# Redesigning a nanobody against an Nlp family regulator

The target is an Nlp family transcriptional regulator from Magnetovibrionaceae, possibly one domain of it. All structures and binding effects described here come from computer prediction, not from laboratory experiments.

Target sequence: MAKQKDTHWWDVKAALGKKGISLSEVALRHGVSTAAIAKIKRVPNARLQSAIAEVLGAAPQDIWPSRYYVSSGRPVRPSTWLRKNNRTMRRAHVKKSEAA

Starting nanobody: QVQLQESGGGLVQAGGSLRLSCAASGTIFKVSKMGWYRQAPGKERELVASILLIGIDNYADSVKGRFTISRDNAKNTVYLQMNSLKPEDTAVYYCAVSLSDGRSYPSYARYWGQGTQVTVSS

This is the structural model for those sequences.
């Protein structure tokens, strides 16, 4: 199965803007800070991702496919997701910094 | 429950064009994503193009600039305009849709059409 790319964060924000709602408004509705919802750019958060997806009329699995298991549709745990991305970046990084 | 009606495949010479259509019916849920995948003999099924309800599209690198995806949300219908076709585009093309009811991940579902053959002769 060909891999699908996550929707770019700027496209997510633009889509919200076309609906007349800001990230601040989504944050307010869910009792979180603006900083907490902005963190979704870099760190998975299934609850807040679902909140954004509902506004957009889309499944969160279609917006952020990398953050969900393909077979079950269940969210990948943030720690697992970060480790997979960190291993890709850290492999190059860690070889240089830990070669001592 | 979801019915997918695909059309538009066939045989065409290299450099030619085809337009695929797929209409989704039989659901009360929003059709979150519509798209096209293809599978050539002996290969895995691969994404060709997809488009979200809000119009954000995505293309495989191999088809960028040659294929255009669009959707008519009133009809729940997705189209793939395929121009400058190459023999490498020969495959069975599958319509795929995903549904969303705005709820948790257990209600996420993806549905596939029966497939339509596209053959590009040199």

Numbering runs sequentially along each chain, without an antibody scheme. The starting design gathers around the target's helical Asp62, to which binder Ser32, Ser98 and Tyr108 hydrogen-bond. CDR2 lies against target Thr7, Asp11, Ala15, Leu56 and Gly57, while binder Lys33 and Tyr37 hydrogen-bond to Gln4 in the target's N-terminal tail. Each trial modifies the baseline, meaning the best design so far.

## Trial 1: K30M, S98Y, Y108S, R110K

In CDR1, Lys30 rests on target Gly57. In CDR3, Ser98 and Tyr108 bond to target Asp62, Tyr108 also covers target Ala59 and Gln61, and Arg110 grazes target Gln4.

With these substitutions in place, the binder appears in prediction to greatly underperform the baseline. No reliable pose emerges, perhaps because two partners of Asp62 change together.

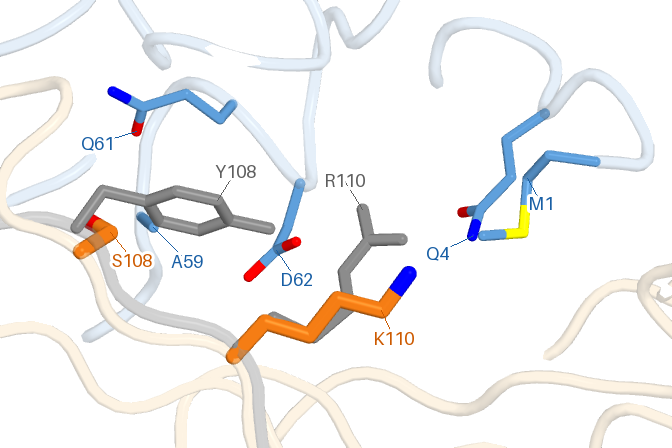
Y108S and R110K overlaid on the baseline pose near target Gln4, Ala59, Gln61 and Asp62, with old side chains gray, new ones orange and target residues blue. Each close-up shows one of several predicted models, with close polar atoms joined by dashes; the discussion ignores those that don't recur across predictions.

## Trial 2: S98K, Y105L

Ser98 offers its hydroxyl to target Asp62, and CDR3's Tyr105 lies across target Gly73, Arg74 and Pro75.

With both installed, the binder is predicted to prove far inferior, with no dependable placement. Lysine complements aspartate in charge, but may be too long for a site that suits serine.

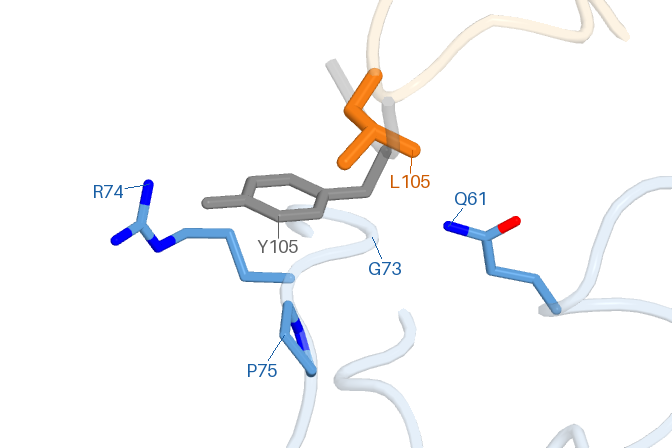
Y105L with target Gln61, Gly73, Arg74 and Pro75.

## Trial 3: I54V, Y105V

Ile54 in CDR2 touches target Ala15 and Leu56, while Tyr105 meets the target's Gly73–Pro75 stretch.

The pair likely makes the nanobody a tighter binder in the model, and becomes the baseline. Val54 keeps Leu56, and Val105 has no consistent partner. The contacts do not explain the gain, but they show that the tyrosine is dispensable, pointing suspicion for trial 2 toward S98K.

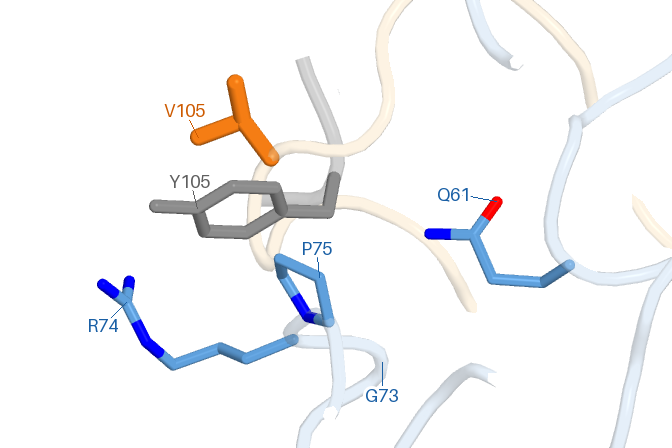
Y105V with target Gln61, Gly73, Arg74 and Pro75.

## Trial 4: S32A, R110D

CDR1's Ser32 sits against target Ala58 and Ala59, hydrogen-bonding to the Ala59 backbone and to Asp62. Arg110 only brushes target Gln4.

The bottom line is much poorer predicted binding, with no convincing pose. Alanine lacks the hydroxyl that bridges those target residues, although adding a negative charge at 110 could also hurt.

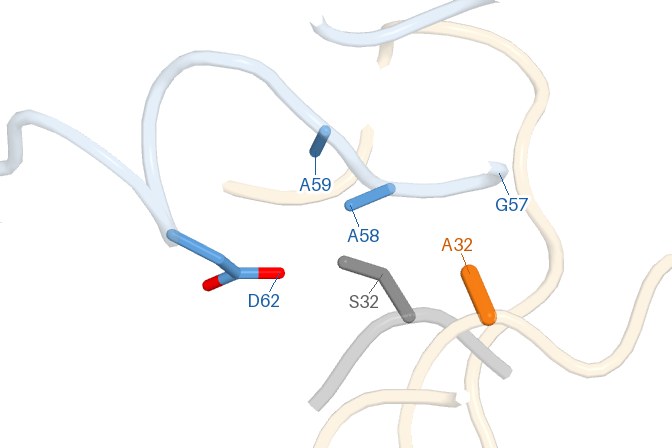
S32A with target Gly57, Ala58, Ala59 and Asp62.

## Trial 5: L53N, P106N

Leu53 in CDR2 leans on target Gly57, and Pro106 in CDR3 has no steady contact.

With this variant, binding is expected to increase, and both substitutions carry forward. Asn53 hydrogen-bonds to the backbone of target Leu56 and Gly57, while Asn106 skims target Arg74. The binder's Val105 backbone now bonds to target Gln61, and binder Asn58 meets target Lys5, which also comes near the like-charged binder Lys64.

Backbone left exposed at a helix end suits an amide better than a hydrocarbon. That plausibly helps here, though removing the proline may contribute too.

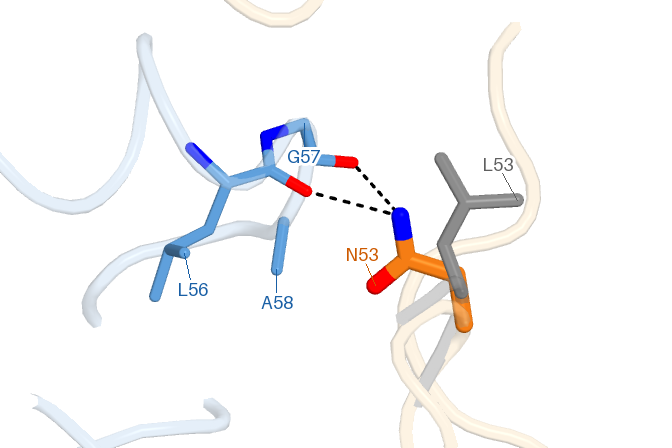
L53N with target Leu56, Gly57 and Ala58.

## Trial 6: K33R, R110Y

Lys33 in CDR1 bonds to target Gln4 and lies against target Asp62. Arg110 lightly touches target Gln4 and Val70.

With these in place, the modelled binder appears to match the baseline, which stays. Arg33 keeps the Gln4 bond and adds a salt bridge and a backbone hydrogen bond with Asp62. Binder Ser50 also bonds to Gln4, while Tyr110 remains peripheral. Extra polar contacts may merely repay the cost of displacing water.

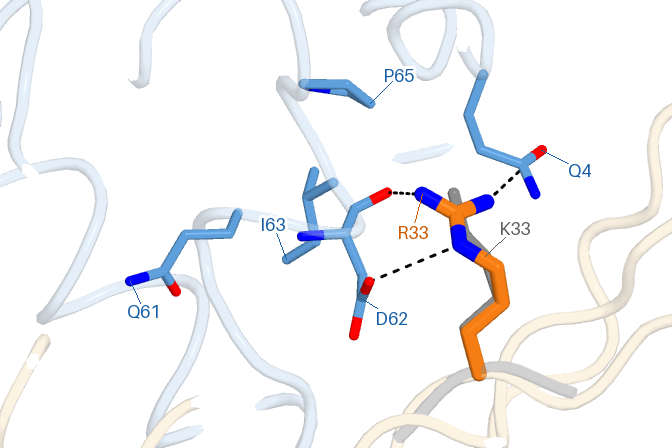
K33R with target Gln4, Gln61, Asp62, Ile63 and Pro65.

## Trial 7: L52Q, I56T, N106S, Y108L

In CDR2, Leu52 presses on target Asp62 and Ile56 on target Thr7 and Asp11. Asn106 grazes target Arg74, and Tyr108 covers target Ala59 and Gln61 while bonding to Asp62.

With all four installed, the binder is expected to prove markedly inferior, and it finds no credible pose. Making two nonpolar CDR2 contacts polar may weaken their packing, but the cause cannot be isolated.

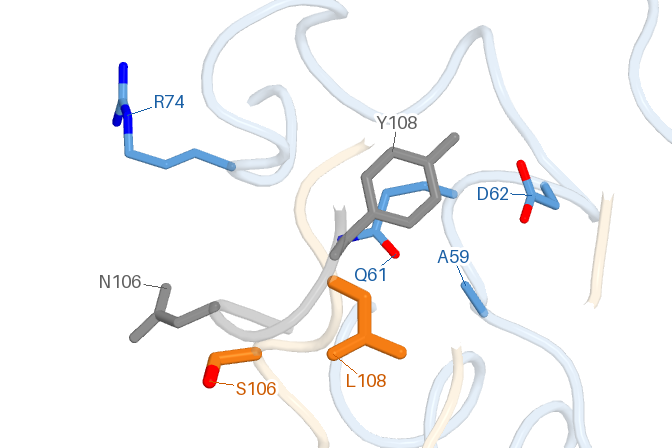
Y108L and N106S with target Ala59, Gln61, Asp62 and Arg74.

## Trial 8: S32A, I56L

Ser32 links the target's Ala59 backbone and Asp62, while Ile56 rests on target Thr7 and Asp11.

These substitutions likely make a far looser binder, as computed, again without a trustworthy pose. S32A has now fared badly with two different companions, implicating the hydroxyl, although leucine's different branching could matter as well.

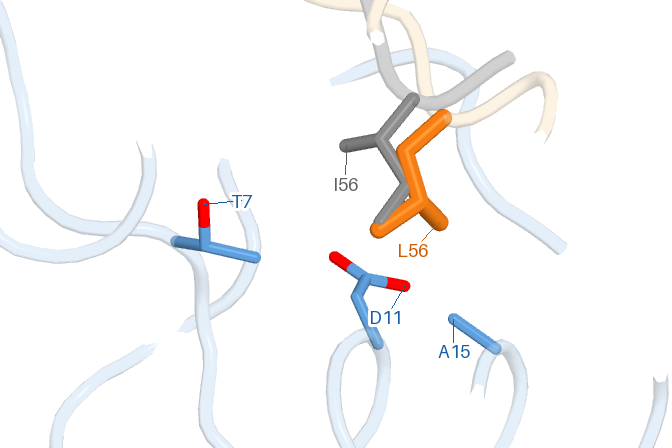
I56L with target Thr7, Asp11 and Ala15.

## Trial 9: S32R, L52R, V54F, Y108K

Ser32, Leu52 and Tyr108 all contact target Asp62, and Val54 touches target Leu56.

The net result is sharply poorer predicted binding, with no secure placement. Three new positive side chains around one aspartate probably crowd and repel each other, and phenylalanine adds further bulk.

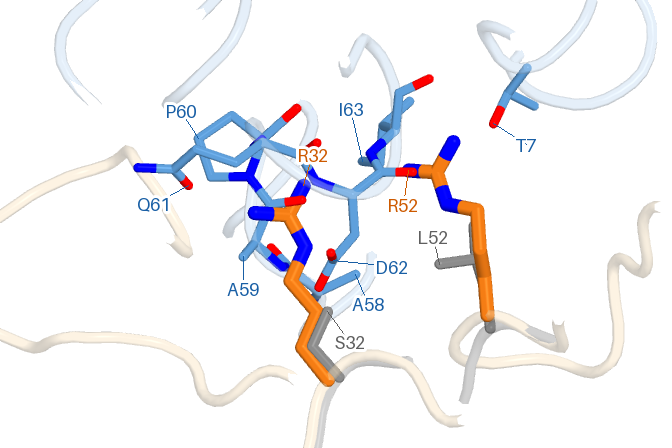
S32R and L52R overlaid on the baseline pose near target Thr7 and Ala58 through Ile63.

## Trial 10: S32G, K33F, I56E, S98N

Ser32 and Ser98 bond to target Asp62, Lys33 bonds to target Gln4, and Ile56 contacts target Thr7 and Asp11.

For this variant, binding is expected to fall steeply, and no pose is convincing. Glycine and phenylalanine remove hydrogen-bonding side chains, while glutamate would put negative charge beside Asp11. Any of these could be responsible.

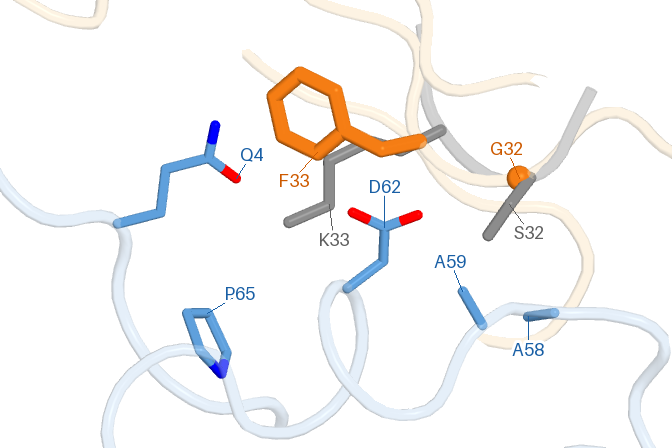
K33F and S32G overlaid on the baseline pose near target Gln4, Ala58, Ala59, Asp62 and Pro65.

## Trial 11: K30R, K33R, S100V, Y108P

Lys30 now just skims target Gly57, and Lys33 meets target Gln4 and Asp62. CDR3's Ser100 and Tyr108 rest on target Ala59, with Tyr108 also touching Gln61 and bonding to Asp62.

With these in place, the binder appears in the model to outbind the baseline, and replaces it. Arg30 stays marginal. Arg33 bonds to Gln4 and the Asp62 backbone, and binder Ser50 bonds to Gln4. Val100 and Pro108 both cover Ala59, and Pro108 keeps Gln61 but gives up Asp62. Binder Val105 trades its backbone bond to Gln61 for packing against target Ala53 and Glu54.

Since K33R brought no gain in trial 6, a stiffer, better-fitting CDR3 is a reasonable explanation, though no single substitution can be credited.

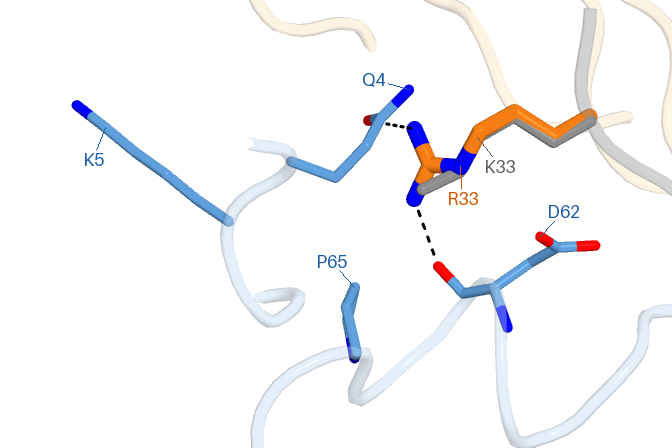
K33R with target Gln4, Lys5, Asp62 and Pro65.

## Trial 12: L52V, N53Y, I56M, V105K

Leu52 touches target Asp62, Asn53 bonds to the target's Leu56–Gly57 backbone, and Ile56 meets target Thr7 and Asp11. Val105 nestles among target Ala53, Glu54, Ala58 and Pro60.

With this set installed, the binder is predicted to prove greatly inferior, and its pose shifts. Val52 keeps Asp62, Met56 extends to target Ala15, Leu56 and Ile63, and binder Arg33 forms a salt bridge with Asp62. However, Tyr53 abandons the backbone bonds for target Ala15 and Lys19, and Lys105 makes only a backbone bond to target Gln61. Binder Asn106 also loses its bond to target Ser50. The new contacts apparently cannot replace those lost.

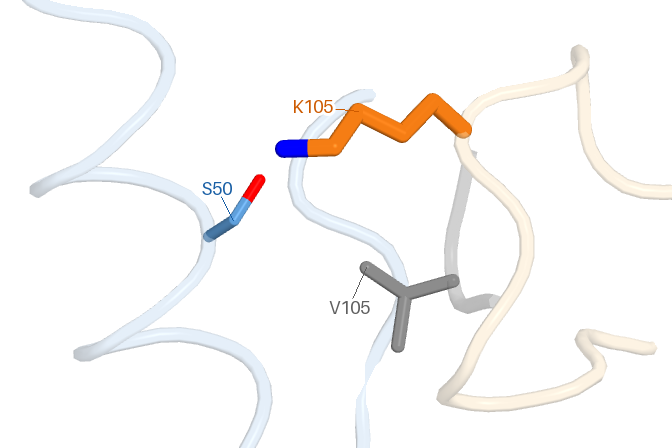
V105K near target Ser50, with the earlier binder overlaid on the new pose.

## Trial 13: V31I, R103D

Neither Val31 in CDR1 nor Arg103 in CDR3 contacts the target consistently.

The pair likely leaves predicted binding neither tighter nor looser, and is not kept. The new side chains also lack steady partners, which probably explains why even a charge reversal is tolerated.

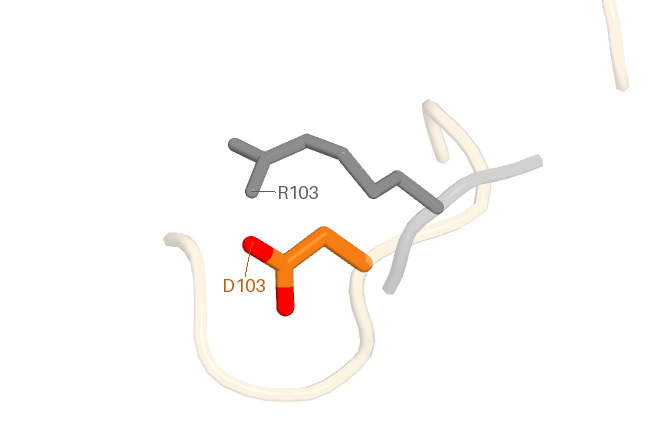
R103D, with no target residue close enough to draw.

## Trial 14: R33I, S50N, S98K, V105S

Binder Arg33 and Ser50 bond to target Gln4, Arg33 and Ser98 engage target Asp62, and Val105 occupies the patch around target Ala53 and Pro60.

The upshot is much poorer computed binding, without a reliable pose. Disturbing both polar anchors and a nonpolar contact at once is probably too much.

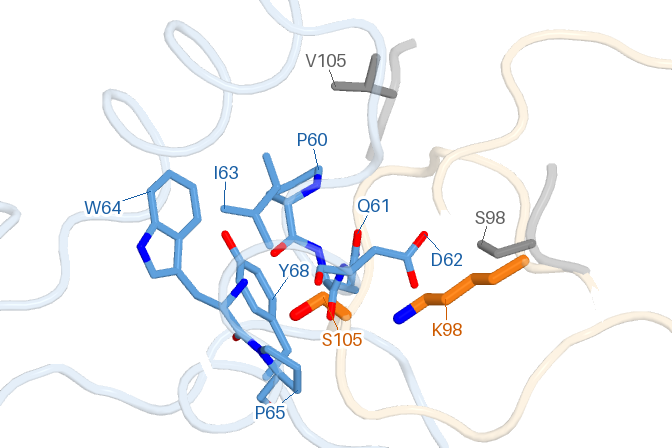
V105S and S98K overlaid on the baseline pose near target Pro60 through Pro65 and Tyr68.

## Trial 15: S32Y, N53R, I56V, V100P

Ser32 and Asn53 bond to the backbone along the target's Leu56–Ala59 stretch. Ile56 touches target Thr7 and Asp11, and Val100 touches Ala59.

Here, binding is expected to drop substantially, with no dependable placement. Tyrosine and arginine may be too large to reproduce those close-range bonds, and proline may distort CDR3.

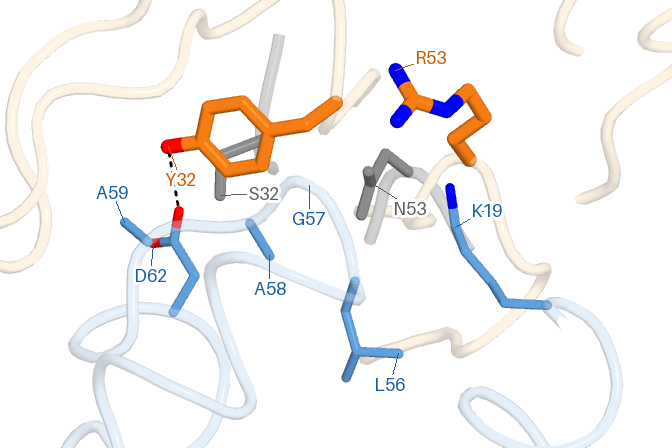
S32Y and N53R with target Lys19, Leu56 through Ala59, and Asp62.

## Trial 16: N53S, V105N

Asn53 holds the backbone of target Leu56 and Gly57, while Val105 lies on target Ala53, Glu54, Ala58 and Pro60.

With both in place, the binder appears in prediction to fall far short of the baseline. Ser53 preserves the backbone bonds, but Asn105 has no steady contact, and neighboring Asn106 loses its bonds to target Ser50 and Gln61. This suggests that valine holds that part of CDR3 against the target.

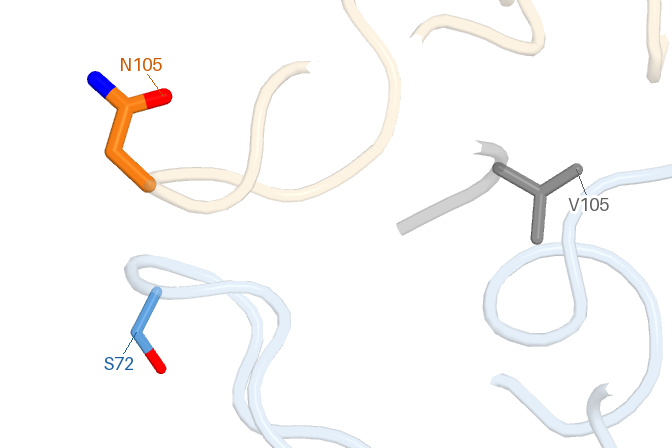
V105N near target Ser72, with the earlier binder overlaid on the new pose.

## Trial 17: N53R, V100A

Asn53 bonds to the target's Leu56–Gly57 backbone, and Val100 covers target Ala59.

With these installed, the binder is expected to prove inferior, so the baseline stands. Arg53 merely rests on Gly57. Ala100 still touches Ala59, but binder Val105 slips off target Ala53 and Glu54. New interactions, including a salt bridge from binder Arg33 to target Asp62, seem not to offset the lost backbone bonds and packing.

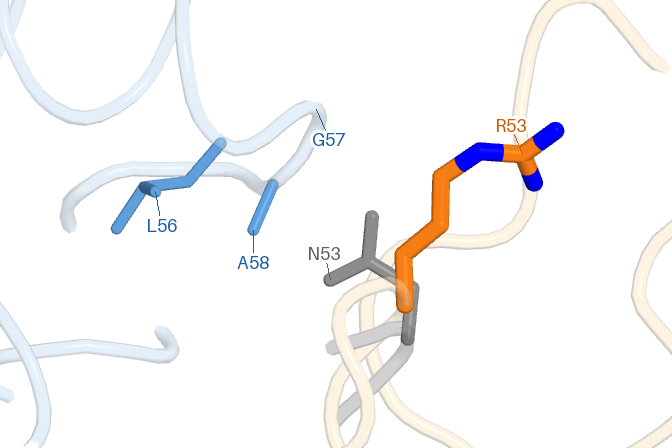
N53R with target Leu56, Gly57 and Ala58.

## The resulting design

The best design comes from trial 11 and carries K30R, K33R, L53N, I54V, S100V, Y105V, P106N and Y108P. It is predicted to bind far better than the start, with a confidently modelled interface.

Final sequence: QVQLQESGGGLVQAGGSLRLSCAASGTIFRVSRMGWYRQAPGKERELVASILNVGIDNYADSVKGRFTISRDNAKNTVYLQMNSLKPEDTAVYYCAVSLVDGRSVNSPARYWGQGTQVTVSS

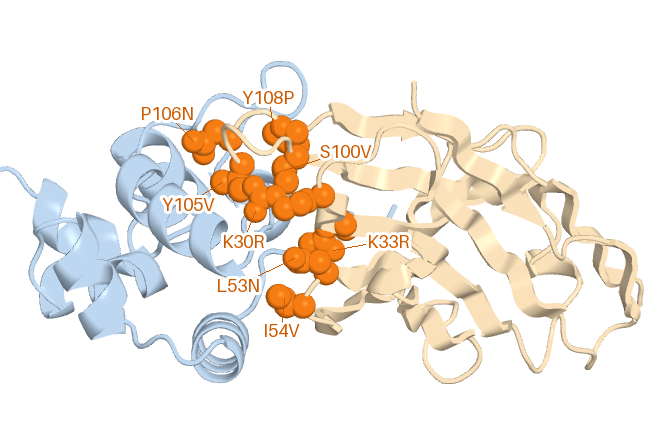
The final complex, with the target pale blue, the binder pale orange and side chains that differ from the start as orange spheres.

## What this target wants

The predictions favor small hydroxyl side chains at binder positions 32 and 98, bonded to target Asp62. Every variant changing either serine fares much worse, though always alongside other substitutions. Lysine or arginine at binder position 33 connects Asp62 with target Gln4, which binder Tyr37 and Ser50 also hold. Binder position 53 suits a compact polar residue such as asparagine that can reach the target's Leu56–Gly57 backbone.

Around this polar center, the models prefer modest nonpolar side chains: Leu52, Val54 and Ile56 in CDR2, and Val100, Val105 and Pro108 in CDR3, whose Asn106 bonds to target Ser50 and Gln61.

They argue against bulk or clustered charge around target Asp62, large residues at binder position 53, polar replacements for Val105, and departures from Ile56. An added salt bridge is no guarantee of better predicted binding.